# Editing a nanobody against tail assembly chaperone E/41/14-like protein

The target is tail assembly chaperone E/41/14-like protein from Enterobacterales.

Target sequence: MSEQNENIVILEEPIKRGDTLITQIEIIKPNAGHLRGIGLAALANADVDALTVILPRITVPNLTTQDCKSLHLPDLIAMAGKVIGFLSPKSEQ

Starting nanobody, numbered sequentially along the chain: QVQLVESGGGVVQTGDSLMLSCTVSGHISRRYVLGWFRQTPRKQREFVAAIVDKGDTTIYGNSVKGRFTVSRDNAKNMVYLRMNSLKPEDTAVYFCAVQRIRGHTVNLRAGYDYWGQGTQVTVSS

Modelled complex:
């Protein structure tokens, strides 16, 4: 339960999908398959192209590539922070 | 406890404008959506419009899009529905309602927890 709160981004600007708003996004811990085709250094530096590739793979609900390109920038930064946190060797075990 | 009180209803002529207000009182511990609904005796309750508590997200029912505008004044704890180009078909009891945002998604048209008592709008031919 506490791990879910740490991996959740509450969107400042919800994403509208018809009659539904996506209001928060869970970022799941990436595995090697999620990282395919992505440089770890690019992710560590919050490279926008790298984020646009990985976020659709690791978000619940899944974002599309177009959602990522249109994200409110503070929300993108918050998601980048979660992703970068998963790359840290320090962990809350 | 959340309480919702609508005001501003009345009798108007076709083509007129009217603004409804919804006063939101009590404590809401989460982000929320405020919706406007309307009810006639012969139809199911119809979604009219919704606005989130913060940010600029709004949605409108197809029958009112382009004619109605929902807005808010958080300093006054008020949400408004401005109704322009009113038609006899807009005659109904109008309700404001609130739902709390609790998960990954929210349905803007359903799942409202708190309801006002309603205000009558009557549009004469």
């Amino acid at each position: 339960m506490s791990e879910q709160n740490e991996n959740i981004v509450i969107l400042e600007e919800p994403i509208k999908r018809g009659d539904t708003l996506i209001t928060q996004i869970e970022i799941i811990k990436p595995n090697a398959g999620h990282l395919r085709g992505i440089g770890l250094a690019a992710l560590a530096n919050a490279d926008v192209d790298a984020l646009t590739v990985i976020l659709p793979r690791i978000t619940v609900p899944n974002l599309t590539t177009q959602d990522c390109k249109s994200l409110h920038l503070p929300d993108l930064i918050a998601m980048a922070g979660k992703v970068i946190g998963f790359l840290s060797p320090k962990s809350e075990q | 406890q959340v309480q919702l009180v609508e005001s501003g209803g009345g009798v108007v002529q076709t083509g007129d404008s009217l603004m409804l207000s919804c006063t939101v009182s009590g404590h809401i511990s989460r982000r929320y959506v405020l919706g406007w609904f309307r009810q006639t005796p012969r139809k199911q309750r119809e979604f009219v419009a919704a606005i989130v508590d913060k940010g600029d997200t709004t949605i409108y029912g197809n029958s009112v899009k382009g004619r109605f505008t929902v807005s808010r004044d958080n300093a006054k704890n008020m949400v408004y529905l401005r109704m322009n180009s009113l038609k006899p078909e807009d005659t109904a009891v109008y309700f404001c309602a609130v739902q709390r945002i609790r998960g990954h998604t929210v349905n803007l048209r359903a799942g409202y927890d708190y309801w006002g008592q309603g205000t009558q709008v009557t549009v004469s031919s």

All structures and binding effects described here are computed rather than measured.

## Lys31, Thr106 and Thr107

The binder bearing lysine in place of Arg31, threonine in place of Val106 and threonine in place of Asn107 is predicted to underperform its parent, the best design so far. In the parent, Val106 of CDR3 pairs its backbone with the target's Leu21 and packs against Leu21 and Thr23, while the other two residues only graze the target. A polar threonine may suit that packing poorly, but the variant has no reliable pose to confirm this. The edits are dropped.

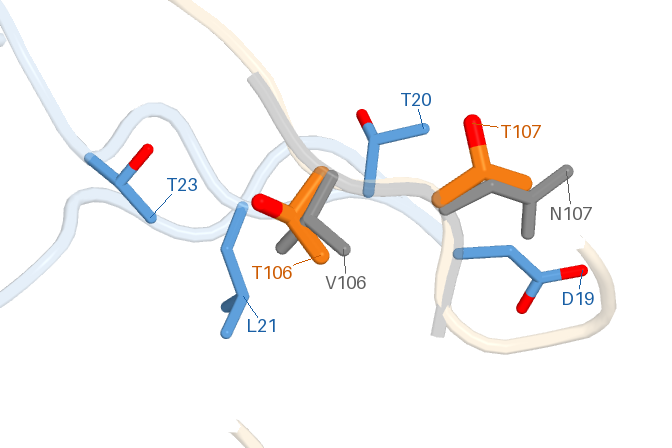
Threonines in place of Val106 and Asn107 near the target's Asp19, Thr20, Leu21 and Thr23, with old side chains gray, new ones orange and target residues blue. Throughout, dashed lines are the polar contacts of just the one model drawn; the description keeps to bonds found in a majority of the models.

## Glu100 and Leu104

Glutamate in place of Arg100 and leucine in place of His104, both in CDR3, leave predicted binding about where it was. Neither side chain at 100 makes steady contact. Leu104 keeps the backbone hydrogen bonds to the target's Thr23 and Gln24, and trades histidine's hydrogen bond to the Val60 backbone for packing on Gln24 and Val60, alongside Pro61. The parent stays.

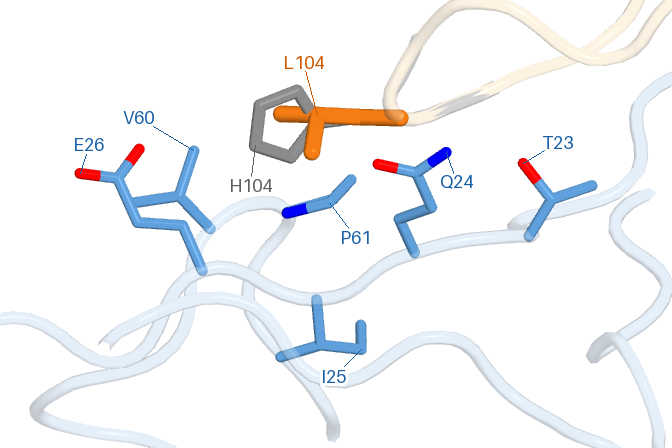
Leucine in place of His104, with the target's Thr23, Gln24, Val60 and Pro61.

## Tyr103 and Asn104

If the binder takes on tyrosine in place of Gly103 and asparagine in place of His104, its engagement with the target will likely be impaired. Both original residues hydrogen-bond to the target's Thr23 through the backbone. The variant cannot be placed with confidence, so the cause is uncertain, and neither edit is kept.

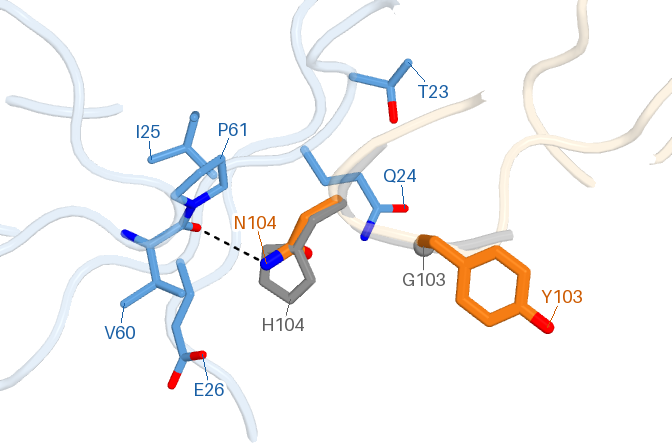
Tyrosine in place of Gly103 and asparagine in place of His104, near the target's Thr23, Gln24, Val60 and Pro61.

## Ser55 and Val108

Here serine in place of Gly55 and valine in place of Leu108 are examined. Predicted binding is enhanced. In CDR2, the serine hydrogen-bonds to the target's Glu13, which glycine only brushed. Val108 preserves leucine's backbone pairing with the target's Asp19 and its packing on Asp19 and Leu21. The binder's Arg31 also gains a hold on the target's Glu12. The edits cannot be credited separately, and both enter the new parent.

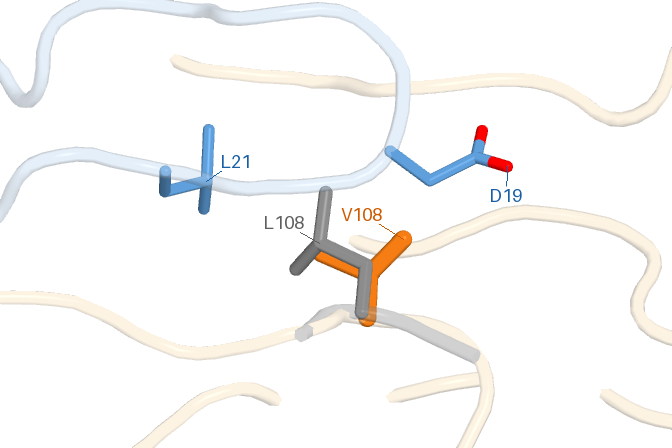
Valine in place of Leu108, beside the target's Asp19 and Leu21.

## Leu56 and Tyr103

With leucine in place of Asp56 and tyrosine in place of Gly103, the binder is expected to bind less tightly. Leucine removes a negative charge near the target's Glu13, which ought to help, and both positions keep their backbone hydrogen bonds. The contacts do not explain the loss, although Tyr103 is common to two weaker variants. The parent is retained.

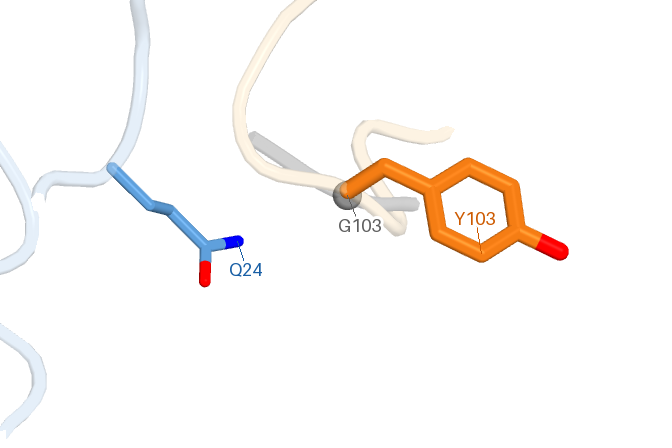
Tyrosine in place of Gly103, beside the target's Gln24.

## Gly55 and Val57

The binder bearing glycine in place of Ser55 and valine in place of Thr57 is predicted to perform much like the parent, which stays. Both hydroxyl groups go, as do the hydrogen bonds from these positions to the target's Glu13. Valine packs on the target's Glu13, Pro14 and Lys16 but leaves Leu21. The bonds to Glu13 therefore seem dispensable, or are offset by packing.

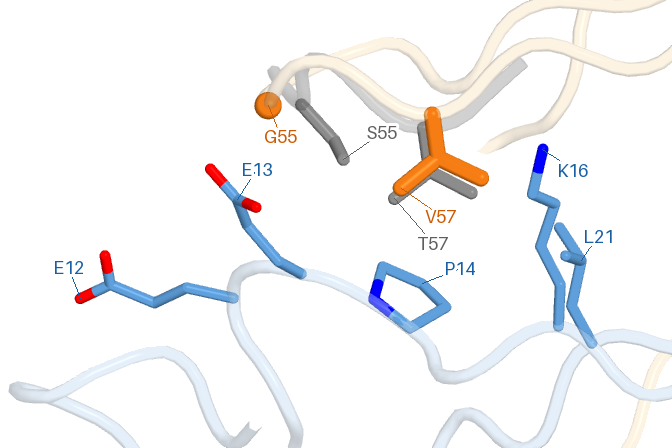
Glycine in place of Ser55 and valine in place of Thr57, near the target's Glu13, Pro14, Lys16 and Leu21.

## Trp55 and Trp104

Tryptophan in place of Ser55 and tryptophan in place of His104 shift predicted binding very unfavorably. Trp55 packs on the target's Glu12 and Glu13, and Trp104 reaches its Glu26 and Val60. However, the serine's bond to Glu13 disappears, and the binder's Arg31 loses Glu12. The large rings may displace their neighbors, and both are discarded.

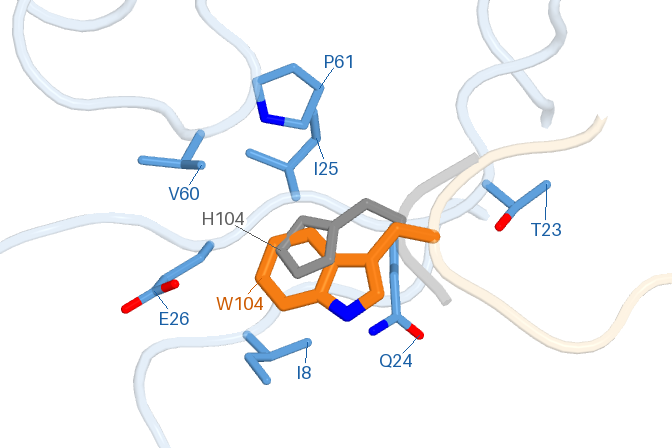
Tryptophan in place of His104, among the target's Gln24, Glu26, Val60 and Pro61.

## Tyr104 and Arg107

If the binder takes on tyrosine in place of His104 and arginine in place of Asn107, its engagement will likely be preserved. Tyrosine keeps the backbone pairing and adds a hydrogen bond to the target's Glu26, with no evident net benefit. Arginine, like asparagine, only skims the target's Asp19 and Thr20. The parent is unchanged.

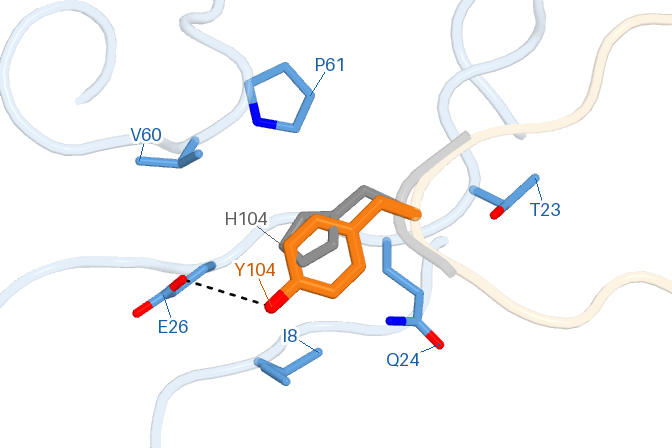
Tyrosine in place of His104, with the target's Gln24, Glu26 and Pro61.

## Asp55 and Leu108

Here the edits are aspartate in place of Ser55 and leucine in place of Val108. Predicted binding is greatly diminished. Leucine makes the same contacts as valine. Aspartate rests on the target's Pro14 without bonding to Glu13, and the binder's Arg31 lets go of the target's Leu11 and Glu12. Repulsion between the new carboxylate and the target's two glutamates is a plausible cause. Neither edit is carried forward.

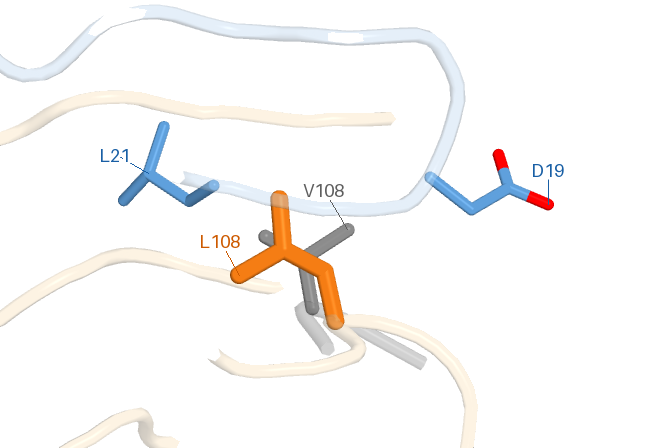
Leucine in place of Val108, beside the target's Asp19 and Leu21.

## Gly31 and Glu52

With glycine in place of Arg31 and glutamate in place of Val52, the binder is expected to bind about as tightly. CDR1 gives up arginine's hydrogen bonds to the backbone of the target's Leu11 and Glu12, while Glu52 in CDR2 extends valine's packing on the target's Pro14 to Leu21. The arginine appears replaceable, but the parent stays.

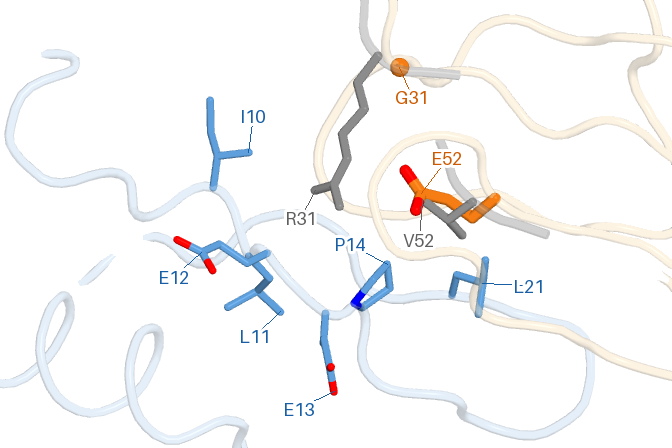
Glycine in place of Arg31 and glutamate in place of Val52, near the target's Leu11, Glu12, Pro14 and Leu21.

## Ser31 and Gly56

The binder bearing serine in place of Arg31 and glycine in place of Asp56 is predicted to underperform the parent. Neither new residue holds steady contact. The binder's Val52 also leaves the target's Pro14, and Ser55 and Thr57 lose their bonds to its Glu13. A flexible glycine may loosen CDR2 as a whole. The edits are set aside.

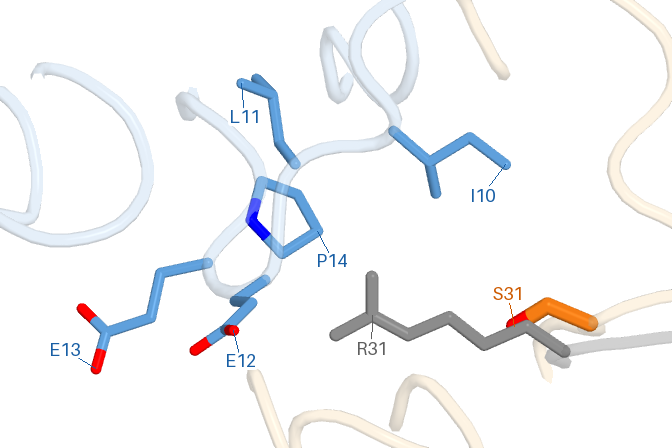
Serine in place of Arg31, near the target's Leu11, Glu12 and Glu13.

## Ile31, His52 and Leu104

Isoleucine in place of Arg31, histidine in place of Val52 and leucine in place of His104 shift predicted binding favorably. Ile31 makes no steady contact, and His52 packs on the target's Pro14 as valine did. Leu104 adds nonpolar packing on the target's Val60, and the neighboring Gly103 gains a backbone hydrogen bond to its Gln24. The binder's Asp56 loses both its bond to the target's Glu13 and the charge clash with it.

Since Leu104 brought no gain when paired with Glu100, it cannot simply take the credit. All three edits enter the parent.

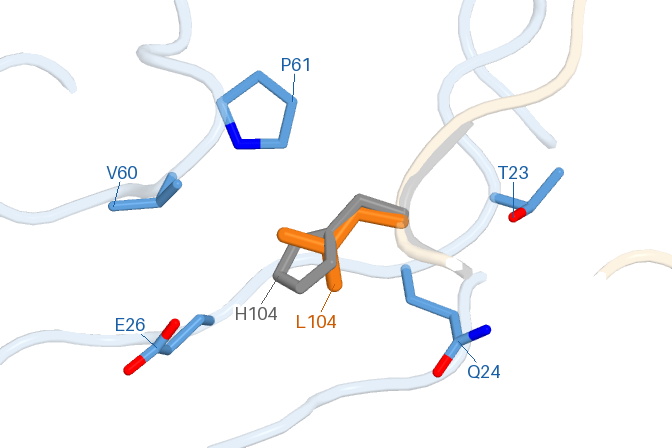
Leucine in place of His104, with the target's Thr23, Gln24, Val60 and Pro61.

## Tyr55 and Tyr104

If the binder takes on tyrosine in place of Ser55 and tyrosine in place of Leu104, its engagement will likely be severely impaired. Tyr55 bonds to and packs on the target's Glu12, where serine made only glancing contact. Tyr104 bonds to the target's Glu26 but gives up Val60. Tyr104 was tolerated earlier and Trp55 accompanied another large loss, so bulk at 55 is the stronger suspect. The parent is retained.

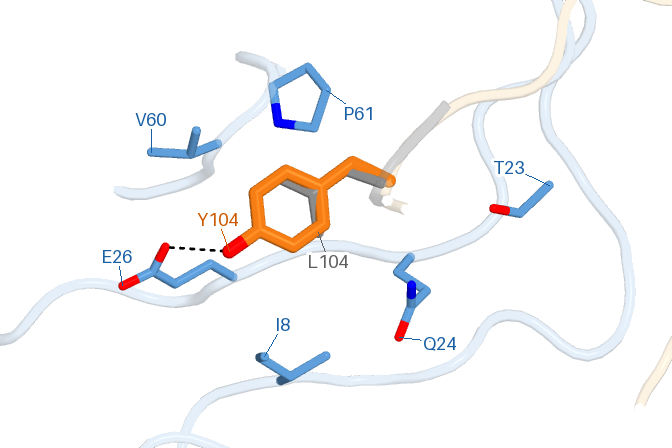
Tyrosine in place of Leu104, with the target's Gln24, Glu26, Val60 and Pro61.

## Ser58 and Val101

Here serine in place of Thr58 and valine in place of Ile101 are examined. Predicted binding is enhanced. Each side chain is one carbon smaller and keeps its role: Ser58 hydrogen-bonds through the backbone to the target's Lys16, and Val101 packs on its Thr23. The binder's Ile31 now packs on the target's Ile10, Thr23 and Gln24, although Val106 loses its packing on Leu21. The trimming may let CDR1 settle closer. Both edits are carried forward.

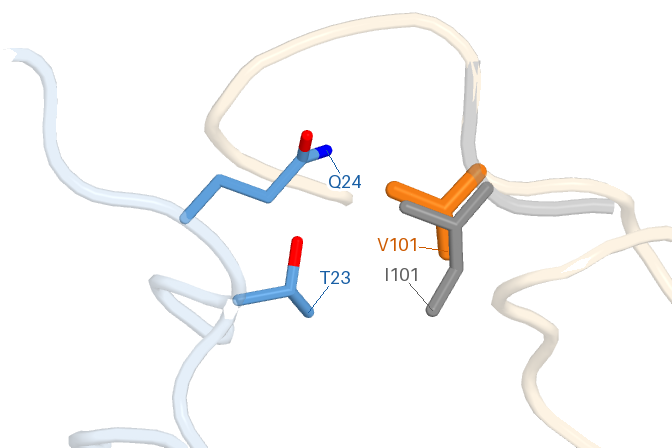
Valine in place of Ile101, beside the target's Thr23 and Gln24.

## Thr103 and Thr106

With threonine in place of Gly103 and threonine in place of Val106, the binder is expected to bind far less tightly. The backbone hydrogen bonds to the target's Gln24 and Leu21 persist, so the contacts offer no explanation. Position 103 may need a backbone shape that only glycine adopts easily, or 106 may disfavor a hydroxyl. The parent stays.

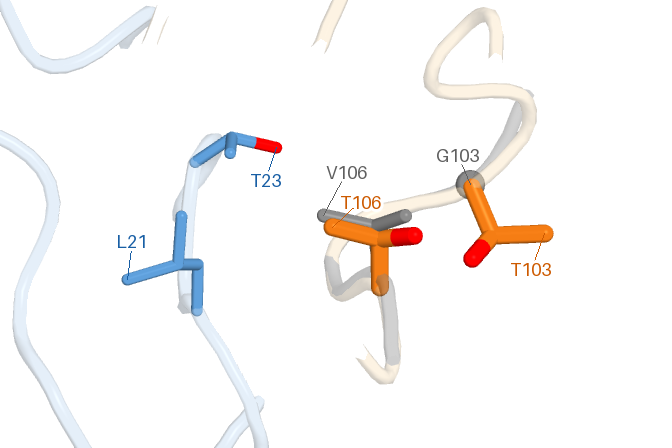
Threonines in place of Gly103 and Val106, near the target's Leu21 and Thr23.

## Lys33 and Ile106

The binder bearing lysine in place of Val33 and isoleucine in place of Val106 is predicted to fall far below the parent. Val33 in CDR1 lightly touches the target's Leu21, with which Val106 pairs its backbone. Added charge or bulk beside this leucine could be disruptive, but no dependable pose emerges to test the idea. Both edits are dropped.

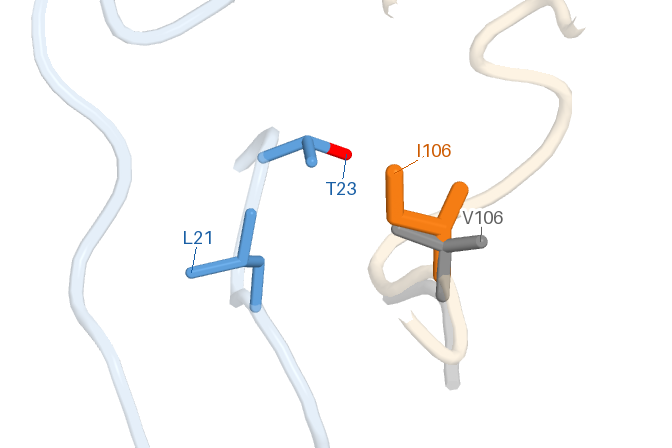
Isoleucine in place of Val106, near the target's Leu21 and Thr23.

## What the target wants from a binder

The best design carries Ile31, His52, Ser55, Ser58, Val101, Leu104 and Val108. It is predicted to bind far better than the starting nanobody, with a confidently modelled interface.

Final sequence: QVQLVESGGGVVQTGDSLMLSCTVSGHISRIYVLGWFRQTPRKQREFVAAIHDKSDTSIYGNSVKGRFTVSRDNAKNMVYLRMNSLKPEDTAVYFCAVQRVRGLTVNVRAGYDYWGQGTQVTVSS

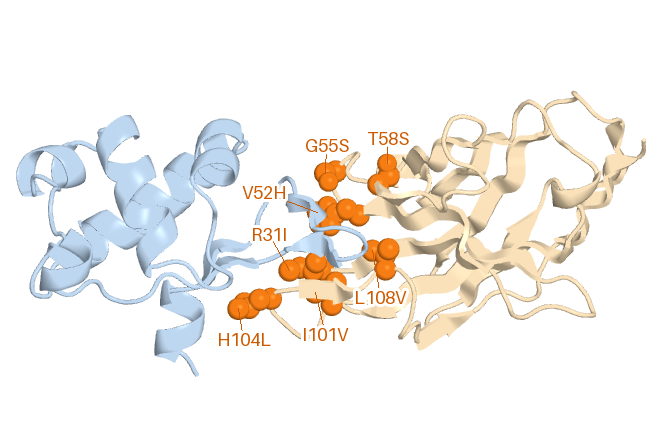
The final complex, with the target pale blue, the binder pale orange and side chains that differ from the start as orange spheres.

The predictions favor a CDR3 that lies along the target from Asp19 to Gln24, with backbone pairing at binder positions 104, 106 and 108. They favor glycine at 103, valines at 101, 106 and 108, and leucine at 104 against the target's Val60 and Pro61. The binder's Thr105 packs on the target's Thr20, Ile22 and Pro61, and Arg109 forms a salt bridge with its Asp19, though neither was varied.

Around this core, the favored contacts are mostly packing. The binder's Arg30 and Ile31 cover the target's Ile10, His52 and Thr57 meet its Pro14, and Ile59 lies on its Lys16, Asp19 and Leu21. Small residues suit 55, beside the target's Glu13, and 58, whose backbone bonds to its Lys16.

The predictions disfavor aromatic or acidic residues at 55, and every tested replacement of Asp56, Gly103 or Val106, although these edits always came with others. Extra hydrogen bonds to the target's Glu12 or Glu26 are no assurance of better predicted binding.